# Minibinder design against a Faecalicoccus HEPN domain protein

The target was the Cthe-2314-like HEPN domain-containing protein of Faecalicoccus pleomorphus, or possibly one domain of it. Its site was a helical surface on which hydrophobic side chains lay among charged and polar ones.

Target sequence: MNICVPYDKEYTDLLGLAVYSFEYYEGMIVDVISYYEPDFRTEYYRRKAMASSKLADKFETCKKYDQLEKYIEDFSSLVDRRNQLFHAHPVTHDGNQILNYQVNTDWEVCDFLWTKDELQSFLLTINRNIMSLSEFKSKLMK

Starting binder sequence: GPSFDLFKATEESREEWEEKMNAARDRRDRVAEEHGEDSPATQAAREDYLDYAVIYFLIVMILEIRQ

Structure prediction before any mutation:
Amino acid sequence: MNICVPYDKEYTDLLGLAVYSFEYYEGMIVDVISYYEPDFRTEYYRRKAMASSKLADKFETCKKYDQLEKYIEDFSSLVDRRNQLFHAHPVTHDGNQILNYQVNTDWEVCDFLWTKDELQSFLLTINRNIMSLSEFKSKLMK
Amino acid sequence: GPSFDLFKATEESREEWEEKMNAARDRRDRVAEEHGEDSPATQAAREDYLDYAVIYFLIVMILEIRQ
């Protein structure tokens, strides 16, 4: 017998796809960079296992390769959203079980609601970027 | 670009978006033949195709999860 939490199945299905898609995307960008810098994959996963705050610096230095700059920027633009999603917590909002990330600034405390629209926008962007990167990766193999 | 509410995916929408994706792919292929694989026109057509393809494949994945 399992204890279940309240959830919306359609929302959590897309949430699962988004989380999985993002992690796949991260692995893909690491693989592509490793084509230019063979030791990149090993160093990246070492820093990730250490929870290093310098992971973003690793991607930034690889923008020196003109052909990678666009793909690294596309990936980097989604990291903050992934972090917001990872640190969000469930709320009931207008009768829906969704995630909320609370943002604190010097001036105010704000909520960022992961509405159905925000979640599907994120999922779509990740997978669109995966398709673009996959096409580029296939050209590297030739 | 094209848009679709993924929470409203059905088998009918899968069929409709397959047709849209195929048409966009055919347009890409015609542009590439006329202008060359590396032309700006071909790159734009490729981006247009990917906009349709991502929606189609997400609909497919969502319908499979429901099974």
């Amino acid at each position: 017998m399992n204890i279940c939490v309240p959830y919306d199945k359609e929302y959590t299905d897309l949430l699962g796809l988004a989380v999985y898609s993002f992690e796949y995307y991260e692995g893909m960008i690491v693989d592509v960079i490793s084509y230019y810098e063979p030791d990149f994959r090993t160093e990246y996963y070492r820093r990730k296992a250490m929870a290093s705050s310098k992971l973003a610096d690793k991607f930034e230095t690889c923008k020196k390769y003109d052909q990678l700059e666009k793909y690294i920027e596309d990936f980097s633009s989604l990291v903050d959203r992934r972090n917001q999603l990872f640190h969000a917590h469930p709320v009931t909002h207008d009768g829906n079980q969704i995630l909320n990330y609370q943002v604190n600034t010097d001036w105010e405390v704000c909520d960022f609601l992961w509405t159905k629209d925000e979640l599907q926008s994120f999922l779509l962007t990740i997978n669109r970027n995966i398709m673009s990167l996959s096409e580029f990766k296939s050209k590297l193999m030739k | 670009g094209p848009s679709f509410d993924l929470f409203k995916a059905t088998e009918e929408s899968r069929e409709e978006w397959e047709e849209k994706m195929n048409a966009a792919r055919d347009r890409r292929d015609r542009v590439a033949e006329e202008h060359g694989e590396d032309s700006p026109a071909t790159q734009a057509a490729r981006e247009d195709y990917l906009d349709y393809a991502v929606i189609y494949f997400l609909i497919v994945m969502i319908l499979e999860i429901r099974q």

The target's Leu14, Leu17, Leu123, Leu124 and Met131 formed the nonpolar part of the site, alongside Glu10, Lys116, Gln120, Arg128 and Glu135. The 67-residue binder met this surface with its N-terminal loop and helix 2. All structures were computed, and each outcome was inferred from how a predicted interface scored, without any measurement. Every round modified the best binder so far, called the baseline.

## 1. Ile62 to Asn and Ile65 to Met

Changing Ile62 to Asn and Ile65 to Met, both in helix 2, made predicted affinity far lower. Ile62 had rested on the target's Leu14, and Ile65 on its Asp13 and Leu17. The variant could not be placed reliably, perhaps because polar asparagine is a poor partner for leucine. The starting design remained the baseline.

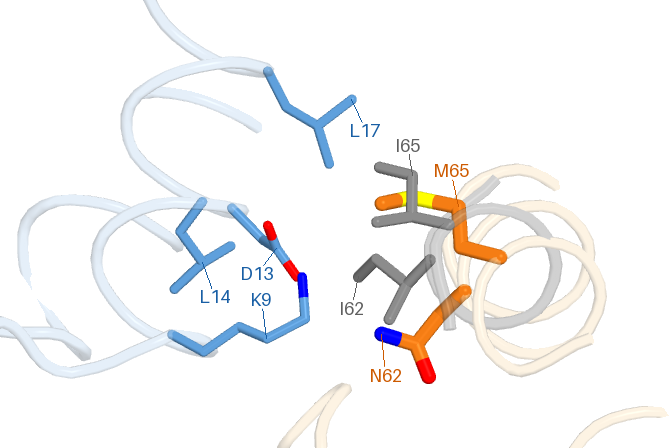
Ile62 to Asn and Ile65 to Met, with old side chains in gray, new ones in orange, and target Asp13, Leu14 and Leu17 in blue. In every panel, a dashed line is a polar contact in that particular model; the discussion ignores those that don't recur across predictions.

## 2. Phe7 to Tyr and Glu47 to Asp

With Phe7 to Tyr in the loop and Glu47 to Asp in helix 2, the modelled interface improved. Tyrosine kept the ring's packing against target Glu10, Leu14, Lys116 and Gln120, though not Tyr11, and added a hydrogen bond to the Lys116 backbone. Asp47 preserved the salt bridge and backbone hydrogen bond to target Arg128.

Elsewhere, binder Met61 reached target Leu17, while binder Asp5 lost its hydrogen bond to Gln120. The new hydroxyl may have anchored the loop, but its contribution was not isolated. Both substitutions entered the baseline.

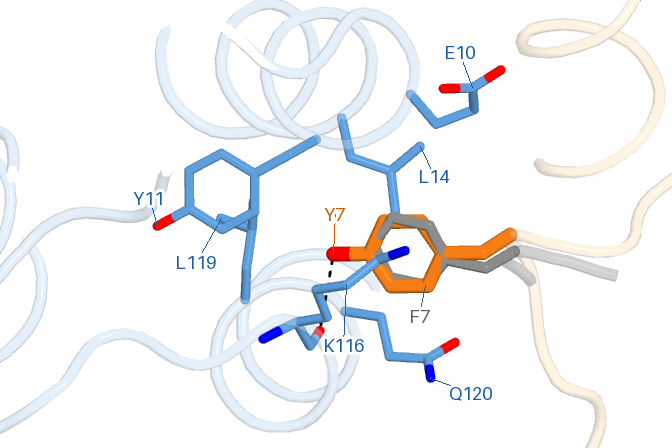
Phe7 to Tyr beside target Glu10, Tyr11, Leu14, Lys116 and Gln120.

## 3. Leu6 to Arg and Phe57 to Trp

Leu6 to Arg in the loop and Phe57 to Trp in helix 2 scored far below the baseline and were dropped. Position 6 traded its backbone hydrogen bond to target Gln120 for packing on Lys116 and Gln120 and a salt bridge to Asp117. Tryptophan spread from target Met131 onto Leu123 and Asn127. The binder shifted, however, and its Tyr7 lost target Glu10, Leu14 and the Lys116 hydrogen bond. New salt bridges apparently could not offset that displacement.

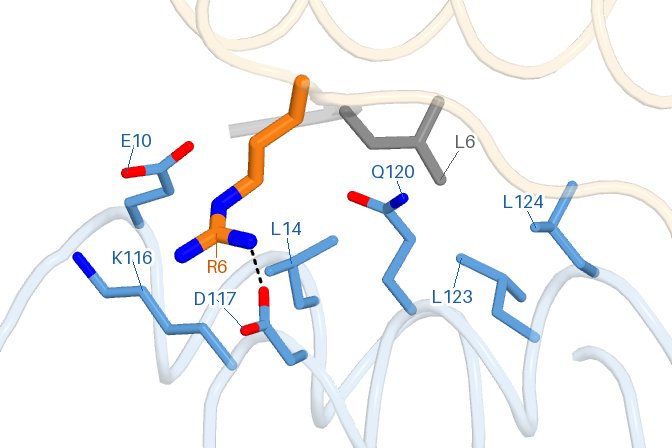
Leu6 to Arg with target Lys116, Asp117 and Gln120.

## 4. Asp5 to Asn and Leu6 to Phe

The loop substitutions Asp5 to Asn and Leu6 to Phe gave much lower predicted affinity. Asp5 had only grazed target Gln120, and asparagine made no lasting contact. Phe6 kept the backbone hydrogen bond to Gln120 and added packing there, while binder Arg46 gained a salt bridge to target Glu135. These contacts did not explain the decline, and the baseline stood.

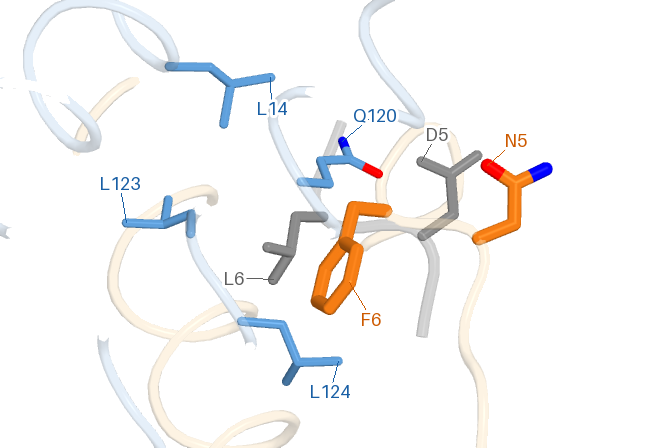
Asp5 to Asn and Leu6 to Phe near target Leu14, Gln120 and Leu124.

## 5. Tyr7 to Ala and Asp47 to Phe

After Tyr7 to Ala and Asp47 to Phe, the modelled interface deteriorated sharply. No dependable binding arrangement emerged. Alanine lacked the ring and hydroxyl that had engaged target Leu14 and Lys116, and phenylalanine could not replace the salt bridge to target Arg128. Either loss could have been responsible, and neither substitution was kept.

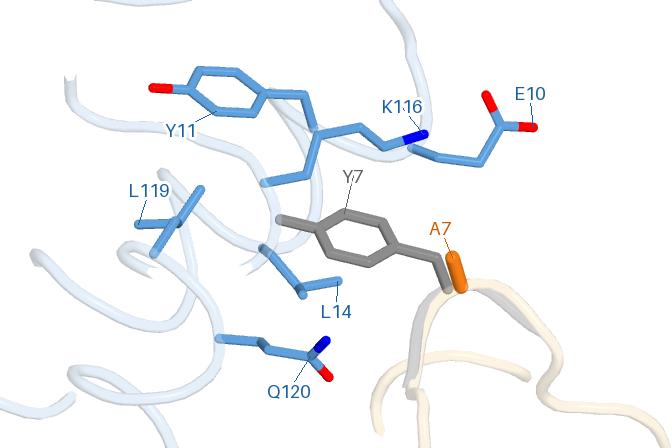
Tyr7 to Ala, laid onto the earlier design's pose, with target Glu10, Leu14, Lys116 and Gln120.

## 6. Tyr7 to Ala and Ile55 to Leu

Pairing Tyr7 to Ala with Ile55 to Leu in helix 2 also scored far below the baseline, which was retained. The binder's position was again uncertain. Ile55 had merely brushed target Leu124, and leucine is a conservative replacement, so the missing tyrosine was the likelier cause.

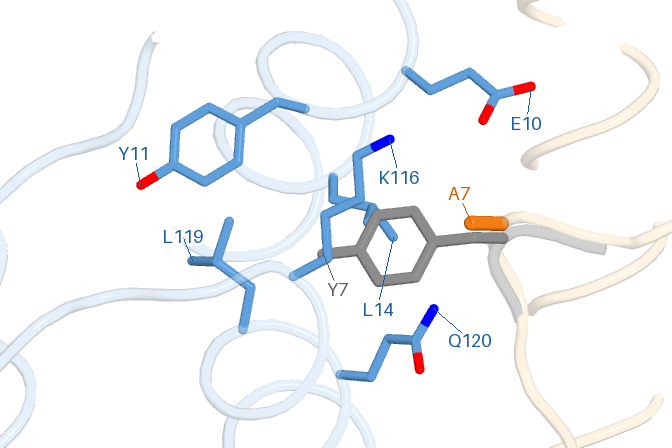
Tyr7 to Ala among target Glu10, Tyr11, Leu14, Lys116 and Gln120.

## 7. Asp47 to Glu and Asp51 to Asn

Predicted affinity was far lower with Asp47 to Glu and Asp51 to Asn, and both were discarded. These helix 2 aspartates had formed salt bridges with target Arg128, whereas the variant had no trustworthy placement. Glu47 had already paired with that arginine in the starting design, which cast more suspicion on neutralizing position 51.

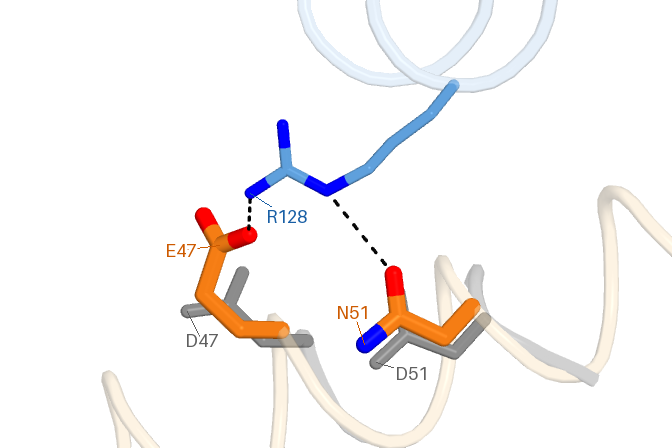
Asp47 to Glu and Asp51 to Asn beside target Arg128.

## 8. Val54 to Ala and Ile65 to Leu

Val54 to Ala and Ile65 to Leu, both in helix 2, scored far below the baseline and were set aside. Alanine still touched target Asn127 and Arg128 but no longer reached Met131, while Leu65 kept isoleucine's partners. The loop also lost its hydrogen bonds to target Gln120 and Lys116. A smaller side chain at the centre may have unsettled the fit, although an effect of Leu65 could not be excluded.

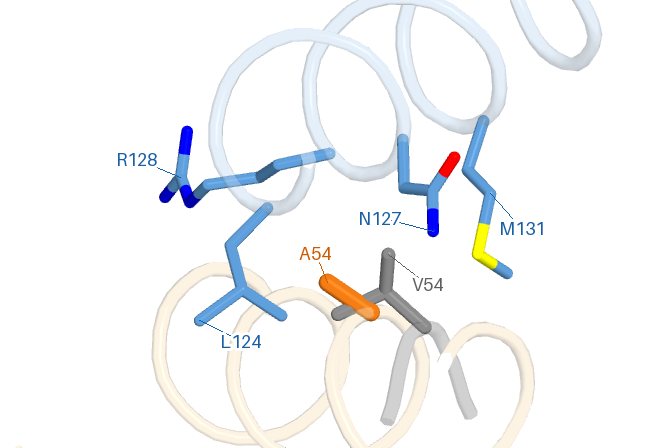
Val54 to Ala with target Leu124, Asn127, Arg128 and Met131.

## 9. Tyr7 to Phe and Ile65 to Leu

The modelled interface deteriorated greatly with Tyr7 to Phe and Ile65 to Leu, leaving the baseline unchanged. Phenylalanine preserved the ring packing but could not hydrogen bond to the target's Lys116 backbone. Leu65 still met target Asp13 and Leu17, while binder Met61 lost Leu17. This fitted a role for the hydroxyl, but Leu65, shared with the previous round, was also a suspect.

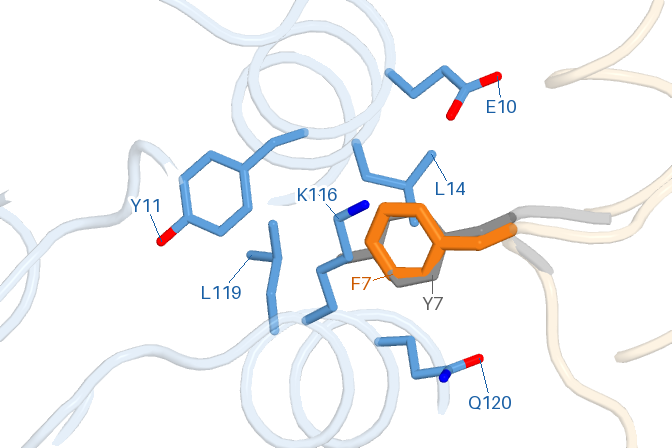
Tyr7 to Phe near target Glu10, Leu14, Lys116 and Gln120.

## 10. Asp5 to Glu and Met61 to Ile

Asp5 to Glu in the loop and Met61 to Ile in helix 2 left predicted affinity much lower and were not adopted. Asp5 had been marginal to the interface, and Met61 had leaned on target Leu17. The variant did not dock convincingly, possibly because branched isoleucine lacked methionine's flexible reach.

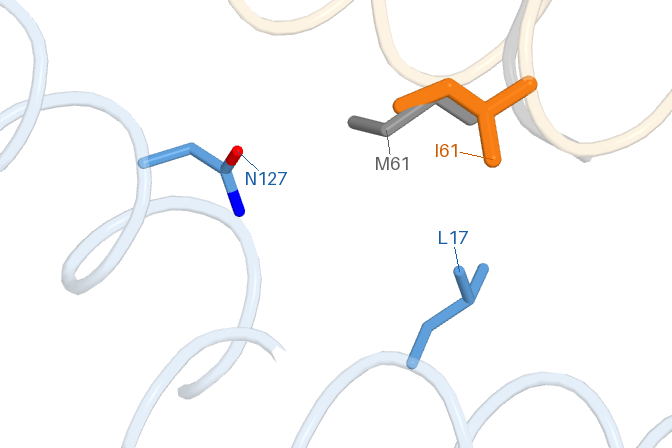
Met61 to Ile with target Leu17 and Asn127.

## 11. Leu50 to Asp and Phe57 to Met

The helix 2 pair Leu50 to Asp and Phe57 to Met scored far below the baseline and went no further. Leu50 had lain against target Arg128, Met131 and Glu135, and Phe57 against Met131. The variant's contacts could not be established. A carboxylate would plausibly cover Met131 poorly and repel Glu135, and losing the ring at 57 may have added to the cost.

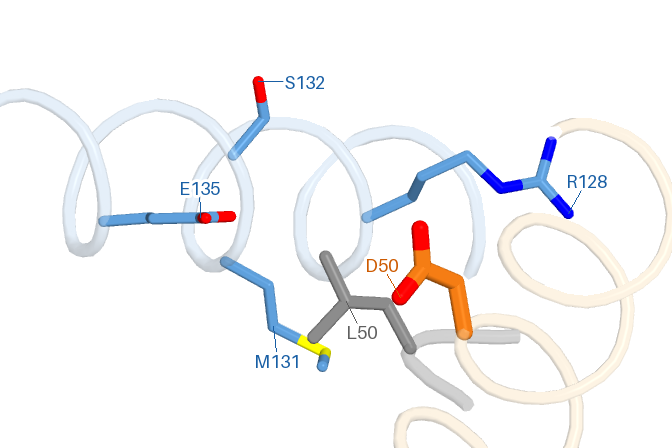
Leu50 to Asp beside target Arg128, Met131, Ser132 and Glu135.

## 12. Asp51 to Val and Ile55 to Val

With Asp51 to Val and Ile55 to Val, the modelled interface deteriorated severely, and the baseline held. No reliable complex was predicted. Since Ile55 had made only glancing contact with target Leu124, the lost salt bridge from position 51 to target Arg128 seemed the better explanation.

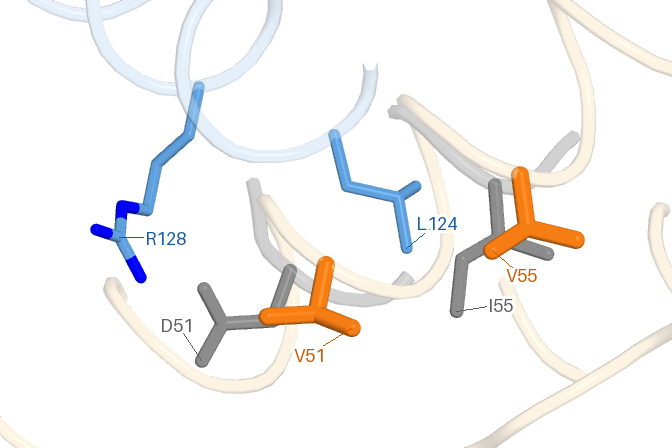
Asp51 to Val and Ile55 to Val near target Leu124 and Arg128.

## 13. Arg46 to His and Phe57 to Tyr

Arg46 to His and Phe57 to Tyr, both in helix 2, gave higher predicted affinity. Arg46 had touched target Glu135 but sat near the positive charge of target Lys139. Histidine, usually neutral, kept the packing and hydrogen bonded to Glu135, probably easing that repulsion. Tyr57 stayed on target Met131, while binder Met61 lost contact with target Leu17. The credit could not be divided, and both substitutions joined the baseline.

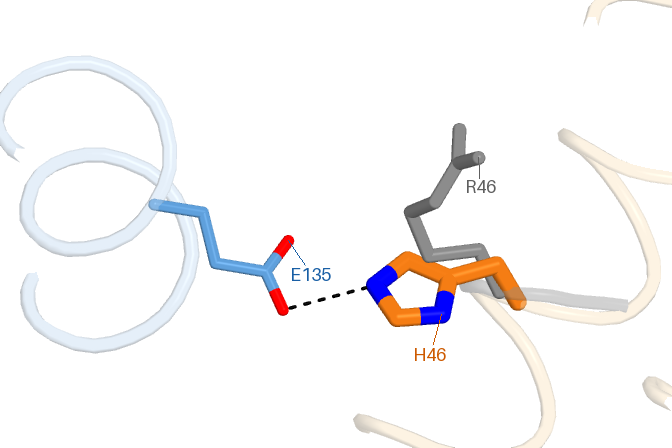
Arg46 to His beside target Glu135.

## 14. Glu18 to Tyr and Asp51 to Glu

Glu18 to Tyr in helix 1, together with Asp51 to Glu, scored far below the new baseline and was not retained. Glu18 had made no consistent target contact, whereas Asp51 had paired with target Arg128. The variant's placement was unresolved. Because glutamate preserved the charge, length may have mattered at 51, though Tyr18 could also have disturbed the binder itself.

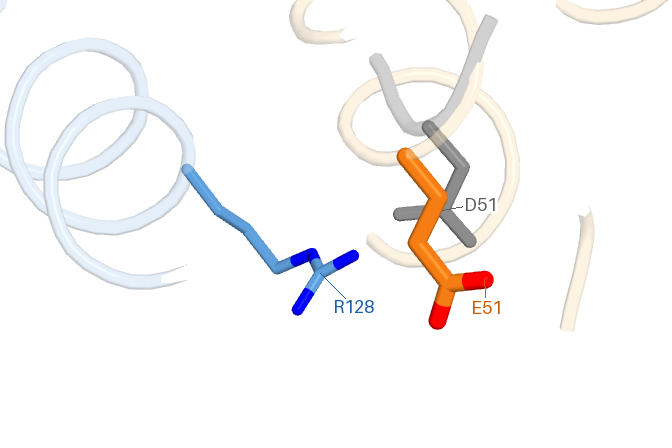
Asp51 to Glu with target Arg128.

## 15. Leu58 to Val and Ile62 to Lys

Predicted affinity was lower after Leu58 to Val and Ile62 to Lys in helix 2, so neither was carried forward. Valine retained contact with target Leu123, Leu124 and Asn127. Lysine exchanged packing on target Leu14 for a salt bridge to Glu10. The loop's contacts changed too: binder Leu6 met Leu14, and Tyr7 lost its Lys116 hydrogen bond and Gln120 packing. Charge pairing seemed an inadequate replacement for the original fit.

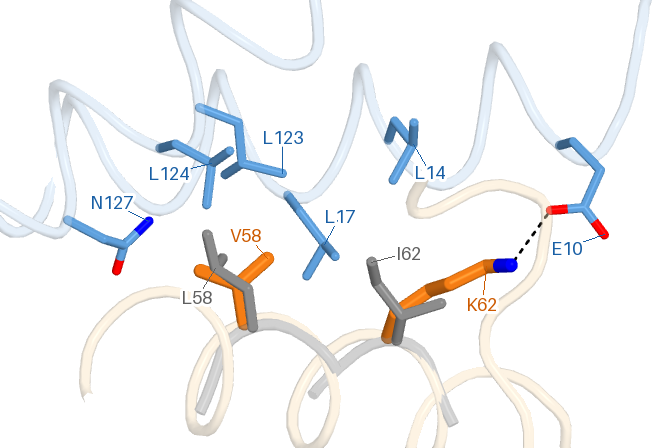
Leu58 to Val and Ile62 to Lys among target Glu10, Leu14, Leu123, Leu124 and Asn127.

## 16. Leu6 to Phe and Tyr7 to Trp

Leu6 to Phe and Tyr7 to Trp made the modelled interface deteriorate steeply, and the baseline was kept. The original residues had hydrogen bonded to target Gln120 and Lys116, but the variant found no credible docking position. Tryptophan lacked tyrosine's hydroxyl and may have been too bulky, although Phe6 had also accompanied the decline in round 4.

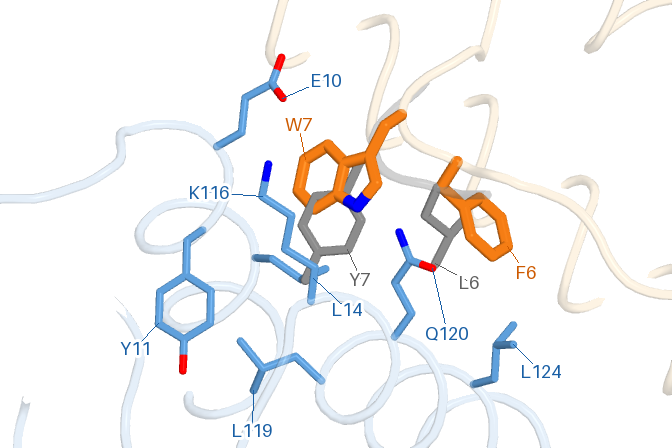
Leu6 to Phe and Tyr7 to Trp near target Glu10, Leu14, Lys116 and Gln120.

## The final design and what the target favored

The best design came from round 13. It carried Phe7 to Tyr, Arg46 to His, Glu47 to Asp and Phe57 to Tyr, and it scored far above the start with a confidently predicted interface.

Final binder sequence: GPSFDLYKATEESREEWEEKMNAARDRRDRVAEEHGEDSPATQAAHDDYLDYAVIYYLIVMILEIRQ

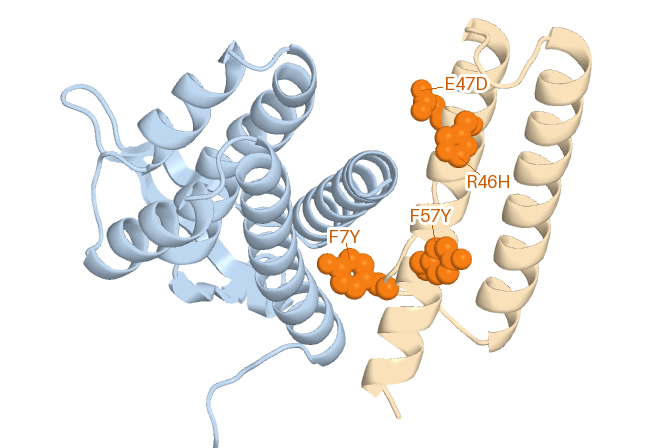
The final complex, with the target in pale blue, the binder in pale orange and side chains that differ from the start as orange spheres.

Because substitutions came in pairs, preferences at single positions remained inferences. In the binder's loop, the predictions favored Leu6 beside target Gln120, and Tyr7 with its ring on target Leu14 and its hydroxyl at the Lys116 backbone. Along helix 2, they favored hydrophobic Leu50, Ala53, Val54, Leu58, Ile62 and Ile65, plus tyrosine at 57, to cover the target from Met131 to Leu17. They also favored short acidic side chains at 47 and 51 for target Arg128, and histidine at 46 for target Glu135.

The changes to avoid, by the same predictions, were shrinking or enlarging Tyr7, adding bulk at 6, neutralizing or lengthening Asp51, trimming Val54, and placing polar or charged residues at 50 or 62. Even conservative replacements of Met61 or Ile65 appeared only in designs with much lower predicted affinity.